# Residue Replacements in a Minibinder against 4-Hydroxybenzoyl-CoA Thioesterase

The target was 4-hydroxybenzoyl-CoA thioesterase from an Acidimicrobiaceae bacterium; the sequence shown may be one domain of it.

Target sequence: MTYSHEVRIRYADCDMQGVVYNAHYLTFVDDAFDCWLRSLDLAFEEVYGWEVMLKKAEITWQTPVKFANKLQIRCEIESWGNTSFTVHFEGKVEDEPSFITSVIYVCVDHENYRPIPVPQELHDHLATAQNS

Starting minibinder sequence: SEDVKKVKEELRGVMRKLQREKLSMLKEKASPEEVRKVADEALKEAQSILSRHFEKADPEDREKYGRLFEKFLEFYMNVVARLLREVQ

Folding the sequences together gives this model.
Amino acid sequence: MTYSHEVRIRYADCDMQGVVYNAHYLTFVDDAFDCWLRSLDLAFEEVYGWEVMLKKAEITWQTPVKFANKLQIRCEIESWGNTSFTVHFEGKVEDEPSFITSVIYVCVDHENYRPIPVPQELHDHLATAQNS
Amino acid sequence: SEDVKKVKEELRGVMRKLQREKLSMLKEKASPEEVRKVADEALKEAQSILSRHFEKADPEDREKYGRLFEKFLEFYMNVVARLLREVQ
């Protein structure tokens, strides 16, 4: 089972035509993933001693998202690396495809921001949630 | 200090253990009674860690230990609340 996150599009998210600015899609997916981590009790960086940082994002836009739309973002793990992992995001408005995004996150030490191996608790919780 | 670093490492151990137990209890559909027992053990362990270090610490370290414990409690309460909602 994948994680789903809803964004209600505000006027401030849009250009004068009521269409969402392309750059905001990155914020939406990053917020969606952050919410996923919070739902697994994995957003306690000072307690865990690690955090994730966005390294690379690739976005393919399909149907434009407009003011007042309810954007549904589905999140799932695409692949695991040693110090990184890739998250796949699919955005839809009323079942119509809106965008597809692939994001590479790097696991880092909370204090010095150097890459570390993917923490076991991060991997196990995301893998379990995805397979549930 | 070295003591603060040690307290951080010990609390991370408690956090990691509780997270593993959370996954197991969710998979096995643990009872609310089992959840409370596991939660109580985690809290007692964290309190024990703090107790061993707090009484001997200077005021600066005591303040750091207090903040560390507050962060642990935020984590702990979120985990316990989620578990109790999911097993009922």

The structures and the outcomes below were all computed, and no experiment has yet tested any of them.

## 1. Lys27→Ala

The starting design served as the first incumbent. Its Lys27, on the binder's first helix, only grazed the target's Thr128. The candidate shortened this side chain to a methyl group. In the prediction it came out level with the incumbent, which was kept. Ala27 made no lasting contact with the target, and since the lysine had made so little, there was probably not much to lose.

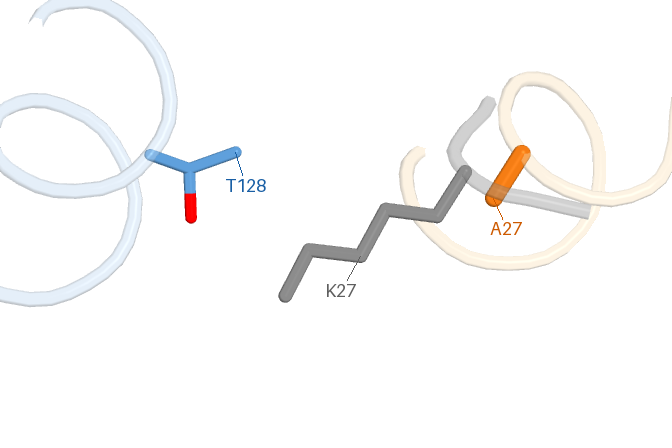
Close-up of Lys27→Ala with the target's Thr128; the old side chain is gray, the new one orange and the target blue. The close-ups each come from a single predicted structure, whose polar contacts are dashed; some don't hold up in repeat predictions, and the text doesn't count them.

## 2. Lys27→Arg + Phe75→Tyr

Two replacements were made together. Lys27 had its marginal contact with the target's Thr128, while Phe75, on the binder's third helix, lay against the target's Asp41 and Phe44. The candidate ranked worse than the incumbent, which stayed in place. The model gave no reliable placement for either new side chain, so the contacts do not explain the result, nor can it be assigned to one replacement.

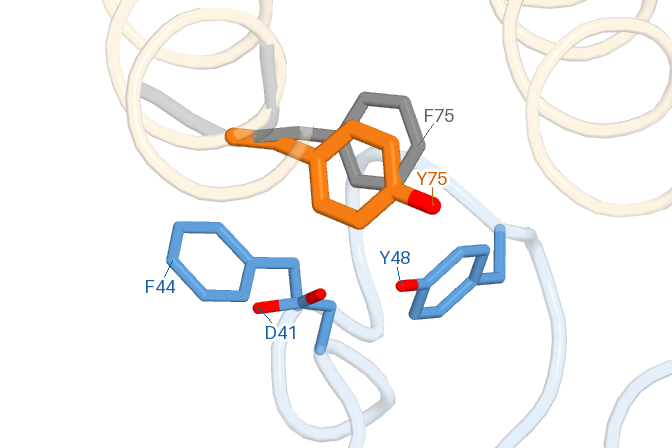
Close-up of Phe75→Tyr with the target's Asp41, Phe44 and Tyr48.

## 3. Phe75→Tyr + Arg82→Gln

Phe75→Tyr returned, now with a replacement at Arg82, also on the third helix. In the incumbent, Arg82 formed a salt bridge with the target's Asp41, hydrogen-bonded to the backbone of Ser39 and rested against that serine. The modelled interface deteriorated greatly, and the incumbent was retained. Again the pose was too uncertain to read new contacts from. Tyr75 was common to both pairs, but neither isolates its effect.

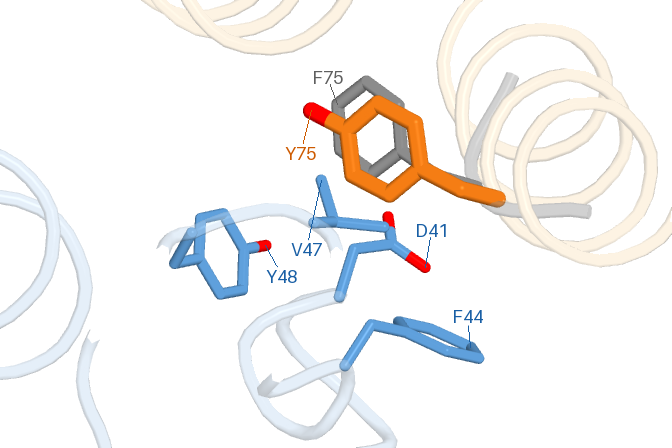
Close-up of Phe75→Tyr with the target's Asp41, Phe44, Val47 and Tyr48.

## 4. Leu23→Gln

Leu23, on the first helix, sat against the target's Asp124, His125 and Thr128. The replacement exchanged a greasy side chain for a polar amide of similar size. This candidate fell far behind in the prediction and was not carried forward. No dependable pose emerged for Gln23. A likely reason is that the amide, which prefers water, was a poor substitute for leucine's hydrophobic contact.

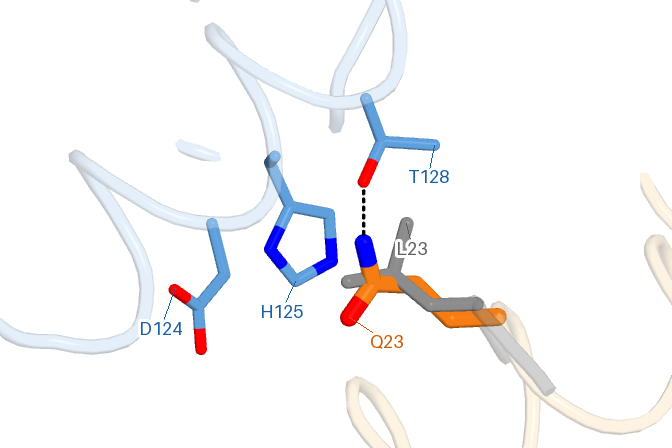
Close-up of Leu23→Gln with the target's Asp124, His125 and Thr128.

## 5. Phe75→Gln + Arg82→His

Both third-helix positions were changed again. Phe75 still lay against the target's Asp41 and Phe44, and Arg82 still held Ser39 and Asp41. This time the candidate came out far ahead in the prediction and became the incumbent. Gln75 hydrogen-bonded to the backbone of Asp41 and to Tyr48, and touched Phe44, Val47 and Tyr48. His82 hydrogen-bonded to Asp41 and lay against it. Elsewhere, the binder's Arg12 gained a salt bridge with Glu111, a hydrogen bond to the backbone of Glu46 and contact with Gly49. Glutamine's ability to combine hydrogen bonding with packing may have helped, but the two replacements were never separated.

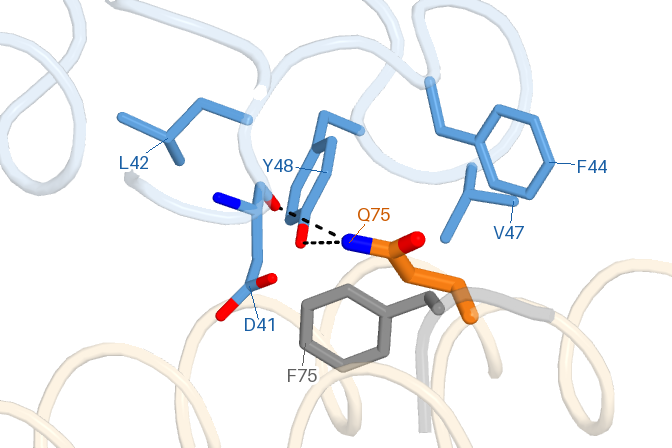
Close-up of Phe75→Gln with the target's Asp41, Leu42, Phe44, Val47 and Tyr48.

## 6. Gln19→Met

Gln19, on the first helix, hydrogen-bonded to the target's Tyr48 and His125 and to the backbone of Asp41, while touching Leu42, Tyr48 and His125. Methionine is similar in length but cannot form those side-chain hydrogen bonds. The modelled interface nevertheless improved greatly, and the candidate became the incumbent. Met19 lay against Asp41, Leu42, Tyr48 and His125, and its backbone hydrogen-bonded to His125. The gain probably reflects a better match between a greasy side chain and the largely nonpolar surfaces of Leu42 and Tyr48.

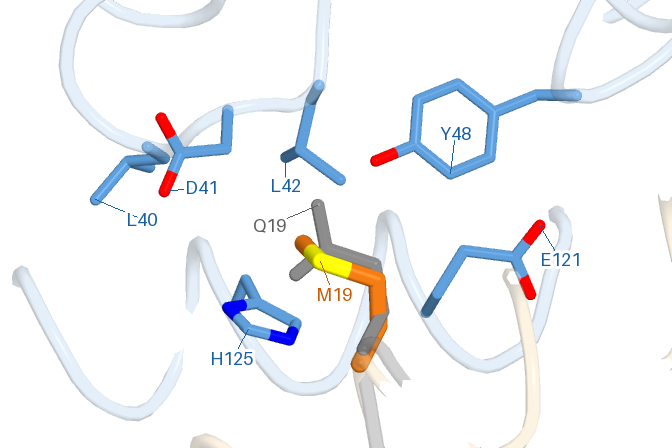
Close-up of Gln19→Met with the target's Leu40, Asp41, Leu42, Tyr48, Glu121 and His125.

## 7. Met15→Ala

Met15, one helical turn before Met19, rested against the target's Val47 and Tyr48. The replacement removed most of its side chain. The candidate ranked better than the incumbent and took its place. Ala15 kept contact with Tyr48 but lost Val47. Nearby, the binder's Arg16 now lay against Tyr48, although it gave up a hydrogen bond to that residue's backbone. The smaller side chain may have left room for this shift, but the contacts alone do not clearly account for the gain.

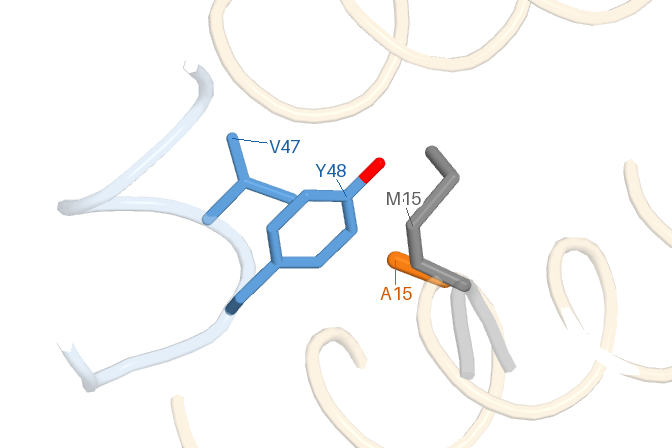
Close-up of Met15→Ala with the target's Val47 and Tyr48.

## 8. Arg12→Ile

In the incumbent, Arg12 on the first helix formed a salt bridge with the target's Glu111, hydrogen-bonded to the backbone of Glu46 and touched Val47, Tyr48 and Gly49. Isoleucine removed the charge and substituted a branched, greasy side chain. The candidate came out behind in the prediction, leaving the incumbent unchanged. Ile12 kept only Tyr48 and Gly49. A hydrophobic side chain was probably a poor match for surroundings that include acidic Glu46 and Glu111.

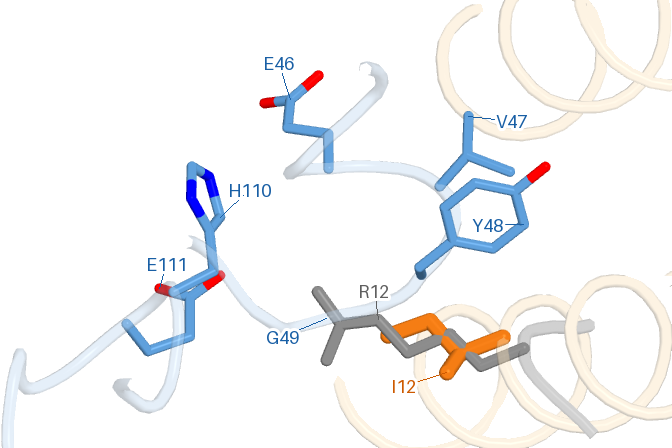
Close-up of Arg12→Ile with the target's Glu46, Val47, Tyr48, Gly49, His110 and Glu111.

## 9. Arg12→Gly

The same arginine, with its salt bridge to the target's Glu111 and its contacts around Glu46 to Gly49, was next replaced by glycine, which has no side chain. The candidate ranked about equal to the incumbent, which was kept. Gly12 was left with only a marginal contact to Val47, and the binder's Arg16 lost its salt bridge with the target's Glu121. The contacts do not explain why such losses cost so little in the prediction.

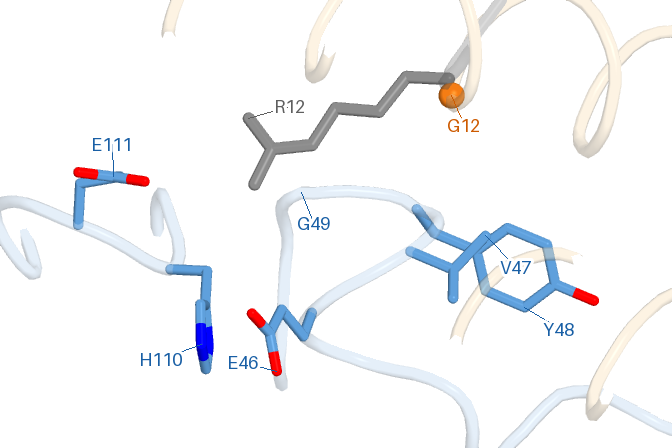
Close-up of Arg12→Gly with the target's Glu46, Val47, Tyr48, Gly49, His110 and Glu111.

## 10. Lys22→Ser

Lys22, on the first helix, formed a salt bridge with the target's Asp41, hydrogen-bonded to the backbone of Leu40 and lay against His125. Serine is short and uncharged. The modelled interface deteriorated sharply, and the incumbent stood. No trustworthy pose was obtained for Ser22. The loss of a positive charge opposite Asp41 is the likely cause.

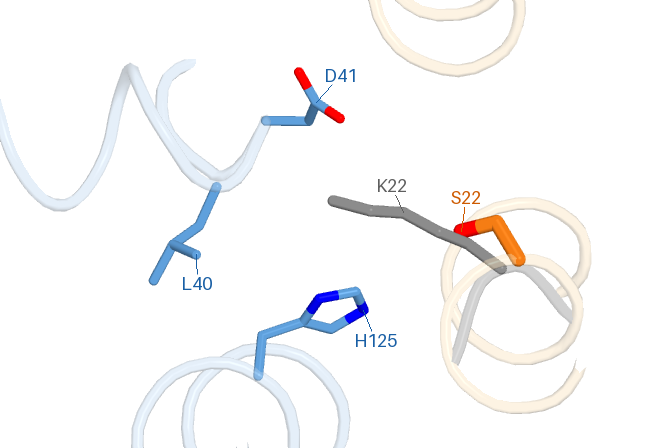
Close-up of Lys22→Ser, laid onto the earlier design's pose, with the target's Leu40, Asp41 and His125.

## 11. Asn78→Arg

Asn78, on the third helix, lay against the target's Phe44. Arginine is longer and positively charged. In the prediction the candidate neither gained nor lost appreciable ground, so the incumbent remained. Arg78 still touched Phe44, which may be why the exchange was tolerated. Elsewhere, the binder's Lys27 regained contact with Thr128, while its Arg12 lost contact with Val47.

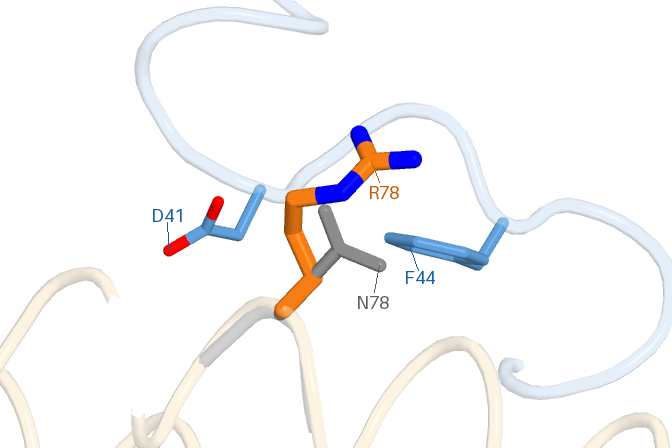
Close-up of Asn78→Arg with the target's Asp41 and Phe44.

## 12. Lys22→Ala

The lysine that paired with the target's Asp41, and also engaged Leu40 and His125, was replaced by alanine, leaving a single methyl group. This candidate ranked far worse and was set aside. Its pose was not reliable enough to describe new contacts. Alanine can supply neither charge nor a side-chain hydrogen bond, which probably explains the setback.

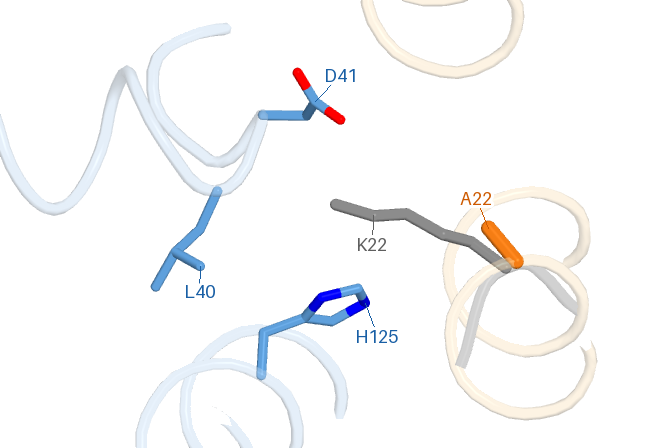
Close-up of Lys22→Ala, laid onto the earlier design's pose, with the target's Leu40, Asp41 and His125.

## 13. Glu74→Lys

Glu74, on the third helix, made only a glancing contact with the target's Phe44 in the incumbent. Lysine reversed its charge. The candidate proved a near tie in the prediction, and the incumbent was retained. Lys74 had the same slight contact with Phe44, while the binder's Arg12 lost its contact with Val47. With so little contact at this position, either charge was probably acceptable.

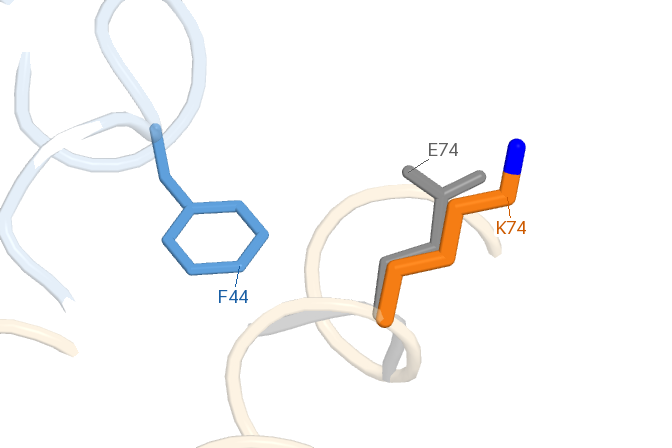
Close-up of Glu74→Lys with the target's Phe44.

## 14. Arg12→Gln

Arg12 still held its salt bridge with the target's Glu111, its hydrogen bond to the backbone of Glu46 and its contacts with Val47, Tyr48 and Gly49. Glutamine kept a polar side chain but removed the charge. The candidate's rank was essentially unchanged, and the incumbent stayed. Gln12 touched only Tyr48. Its polarity may suit this partly acidic surface, though the contacts do not show what offset the lost salt bridge.

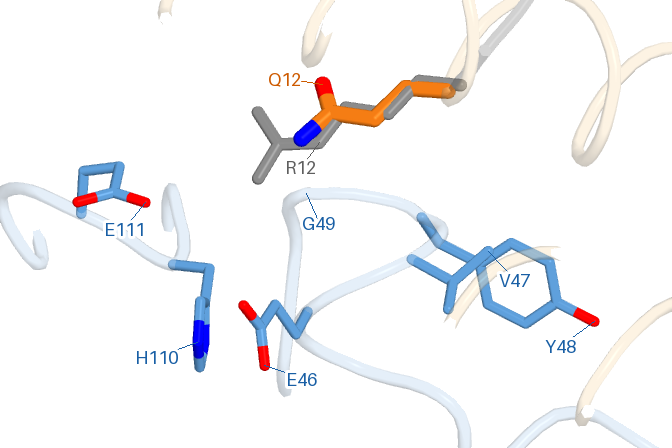
Close-up of Arg12→Gln with the target's Glu46, Val47, Tyr48, Gly49, His110 and Glu111.

## 15. Lys22→Met

Methionine tested the position differently: it is long, like lysine, but carries no charge. Lys22 still bridged to the target's Asp41, hydrogen-bonded to the backbone of Leu40 and touched His125. The candidate came out far behind in the prediction, and the incumbent was kept. Met22 had no dependable pose. Length without charge evidently did not suffice in the model, consistent with a need for a positive group near Asp41.

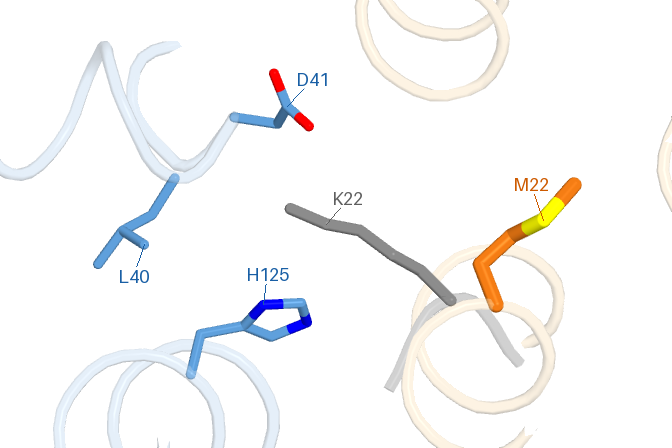
Close-up of Lys22→Met, laid onto the earlier design's pose, with the target's Leu40, Asp41 and His125.

## 16. Met19→Gln

This replacement restored the original residue at position 19, now alongside Ala15. Met19 lay against the target's Asp41, Leu42, Tyr48 and His125. The candidate ranked worse, and methionine was retained. Gln19 recovered hydrogen bonds to Tyr48, His125 and the backbones of Leu40 and Asp41, but lost contact with Leu42. The added hydrogen bonds apparently did not repay the loss of a greasy side chain.

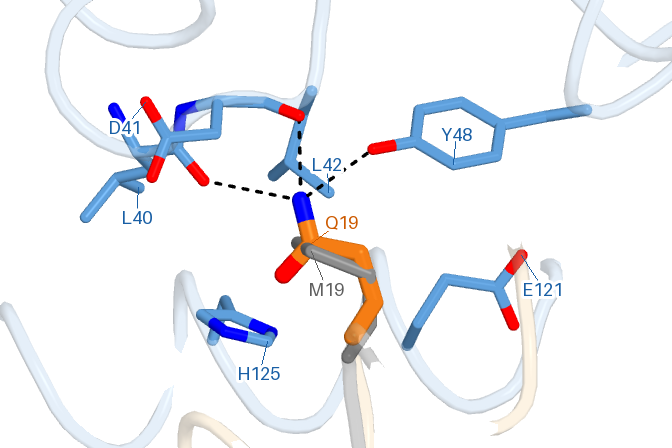
Close-up of Met19→Gln with the target's Leu40, Asp41, Leu42, Tyr48, Glu121 and His125.

## 17. Val79→Gly

Val79, on the third helix, rested against the target's Asp41. Glycine removed its side chain entirely. The modelled interface deteriorated severely, and the incumbent was unchanged. Gly79 only skimmed Asp41, while the binder's Met19 lost contact with that same aspartate and its Arg16 lost the salt bridge with Glu121. Loss of valine's bulk probably contributed.

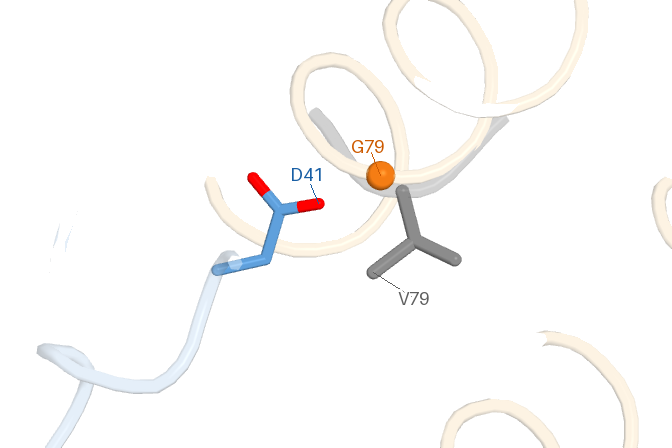
Close-up of Val79→Gly with the target's Asp41.

## 18. Val79→Ala

Alanine was a milder reduction of the same valine, which lay against the target's Asp41. The candidate still fell behind in the prediction, though by less than the glycine version, and was not adopted. Ala79 made only a slight contact with Asp41. The order of valine, alanine and glycine suggests that side-chain size matters here.

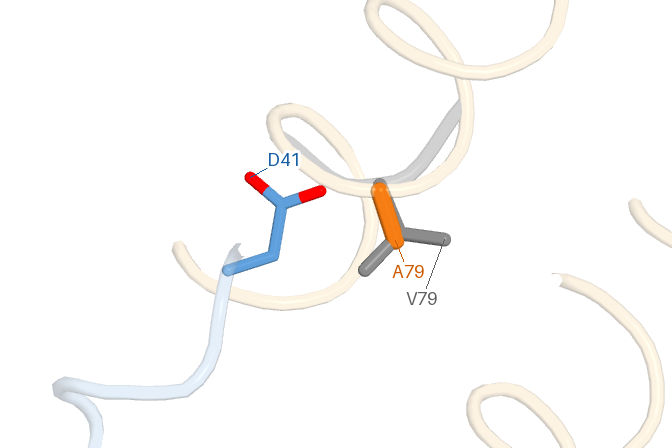
Close-up of Val79→Ala with the target's Asp41.

## 19. Lys22→Gly

Glycine took the place of the lysine that contacted the target's Leu40, Asp41 and His125. The candidate ranked far below the incumbent, which was kept. No reliable pose was available for Gly22. As with serine, alanine and methionine, the missing positive charge offers the simplest explanation.

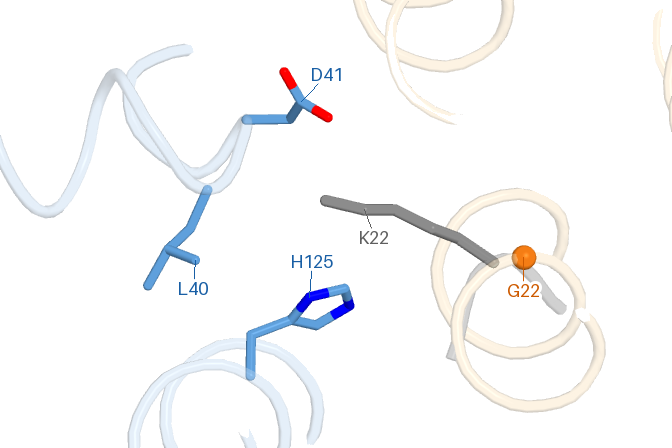
Close-up of Lys22→Gly, laid onto the earlier design's pose, with the target's Leu40, Asp41 and His125.

## The final design

The last incumbent, and the best design overall, was the one adopted with Met15→Ala. It also carried Gln19→Met, Phe75→Gln and Arg82→His, and ranked far better than the starting design in the prediction.

Final minibinder sequence: SEDVKKVKEELRGVARKLMREKLSMLKEKASPEEVRKVADEALKEAQSILSRHFEKADPEDREKYGRLFEKFLEQYMNVVAHLLREVQ

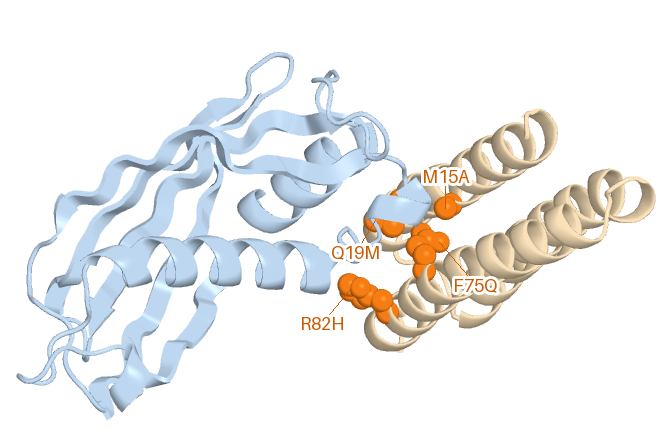
The whole final complex, with the target pale blue, the binder pale orange and the side chains that differ from the start shown as orange spheres.

## What this target wants from a binder

The predictions favor a first helix that places a positive charge near the target's Asp41. Lys22 filled this role, and serine, alanine, methionine and glycine all ranked far worse. They also favor greasy side chains at two neighboring sites: methionine at position 19, facing Leu42, Tyr48 and His125, and leucine at position 23, beside Asp124, His125 and Thr128. Glutamine was disfavored at both. At position 15, small alanine was preferred to methionine beside Tyr48.

On the third helix, the predictions favor valine's bulk at position 79, against Asp41, and disfavor trimming it. Gln75 and His82 did well together near Asp41, Phe44 and Tyr48, but their separate contributions remain unknown. So does the effect of Tyr75, which appeared only in pairs that ranked worse.

Other positions were more forgiving. Arg12 could become glycine or glutamine with little predicted change, whereas isoleucine, greasy beside acidic residues, was disfavored. Lys27→Ala, Glu74→Lys and Asn78→Arg were also nearly neutral. The binder's Lys8 and Arg16 formed modelled salt bridges with Glu111 and Glu121, but neither was varied, so their importance is untested even in the model.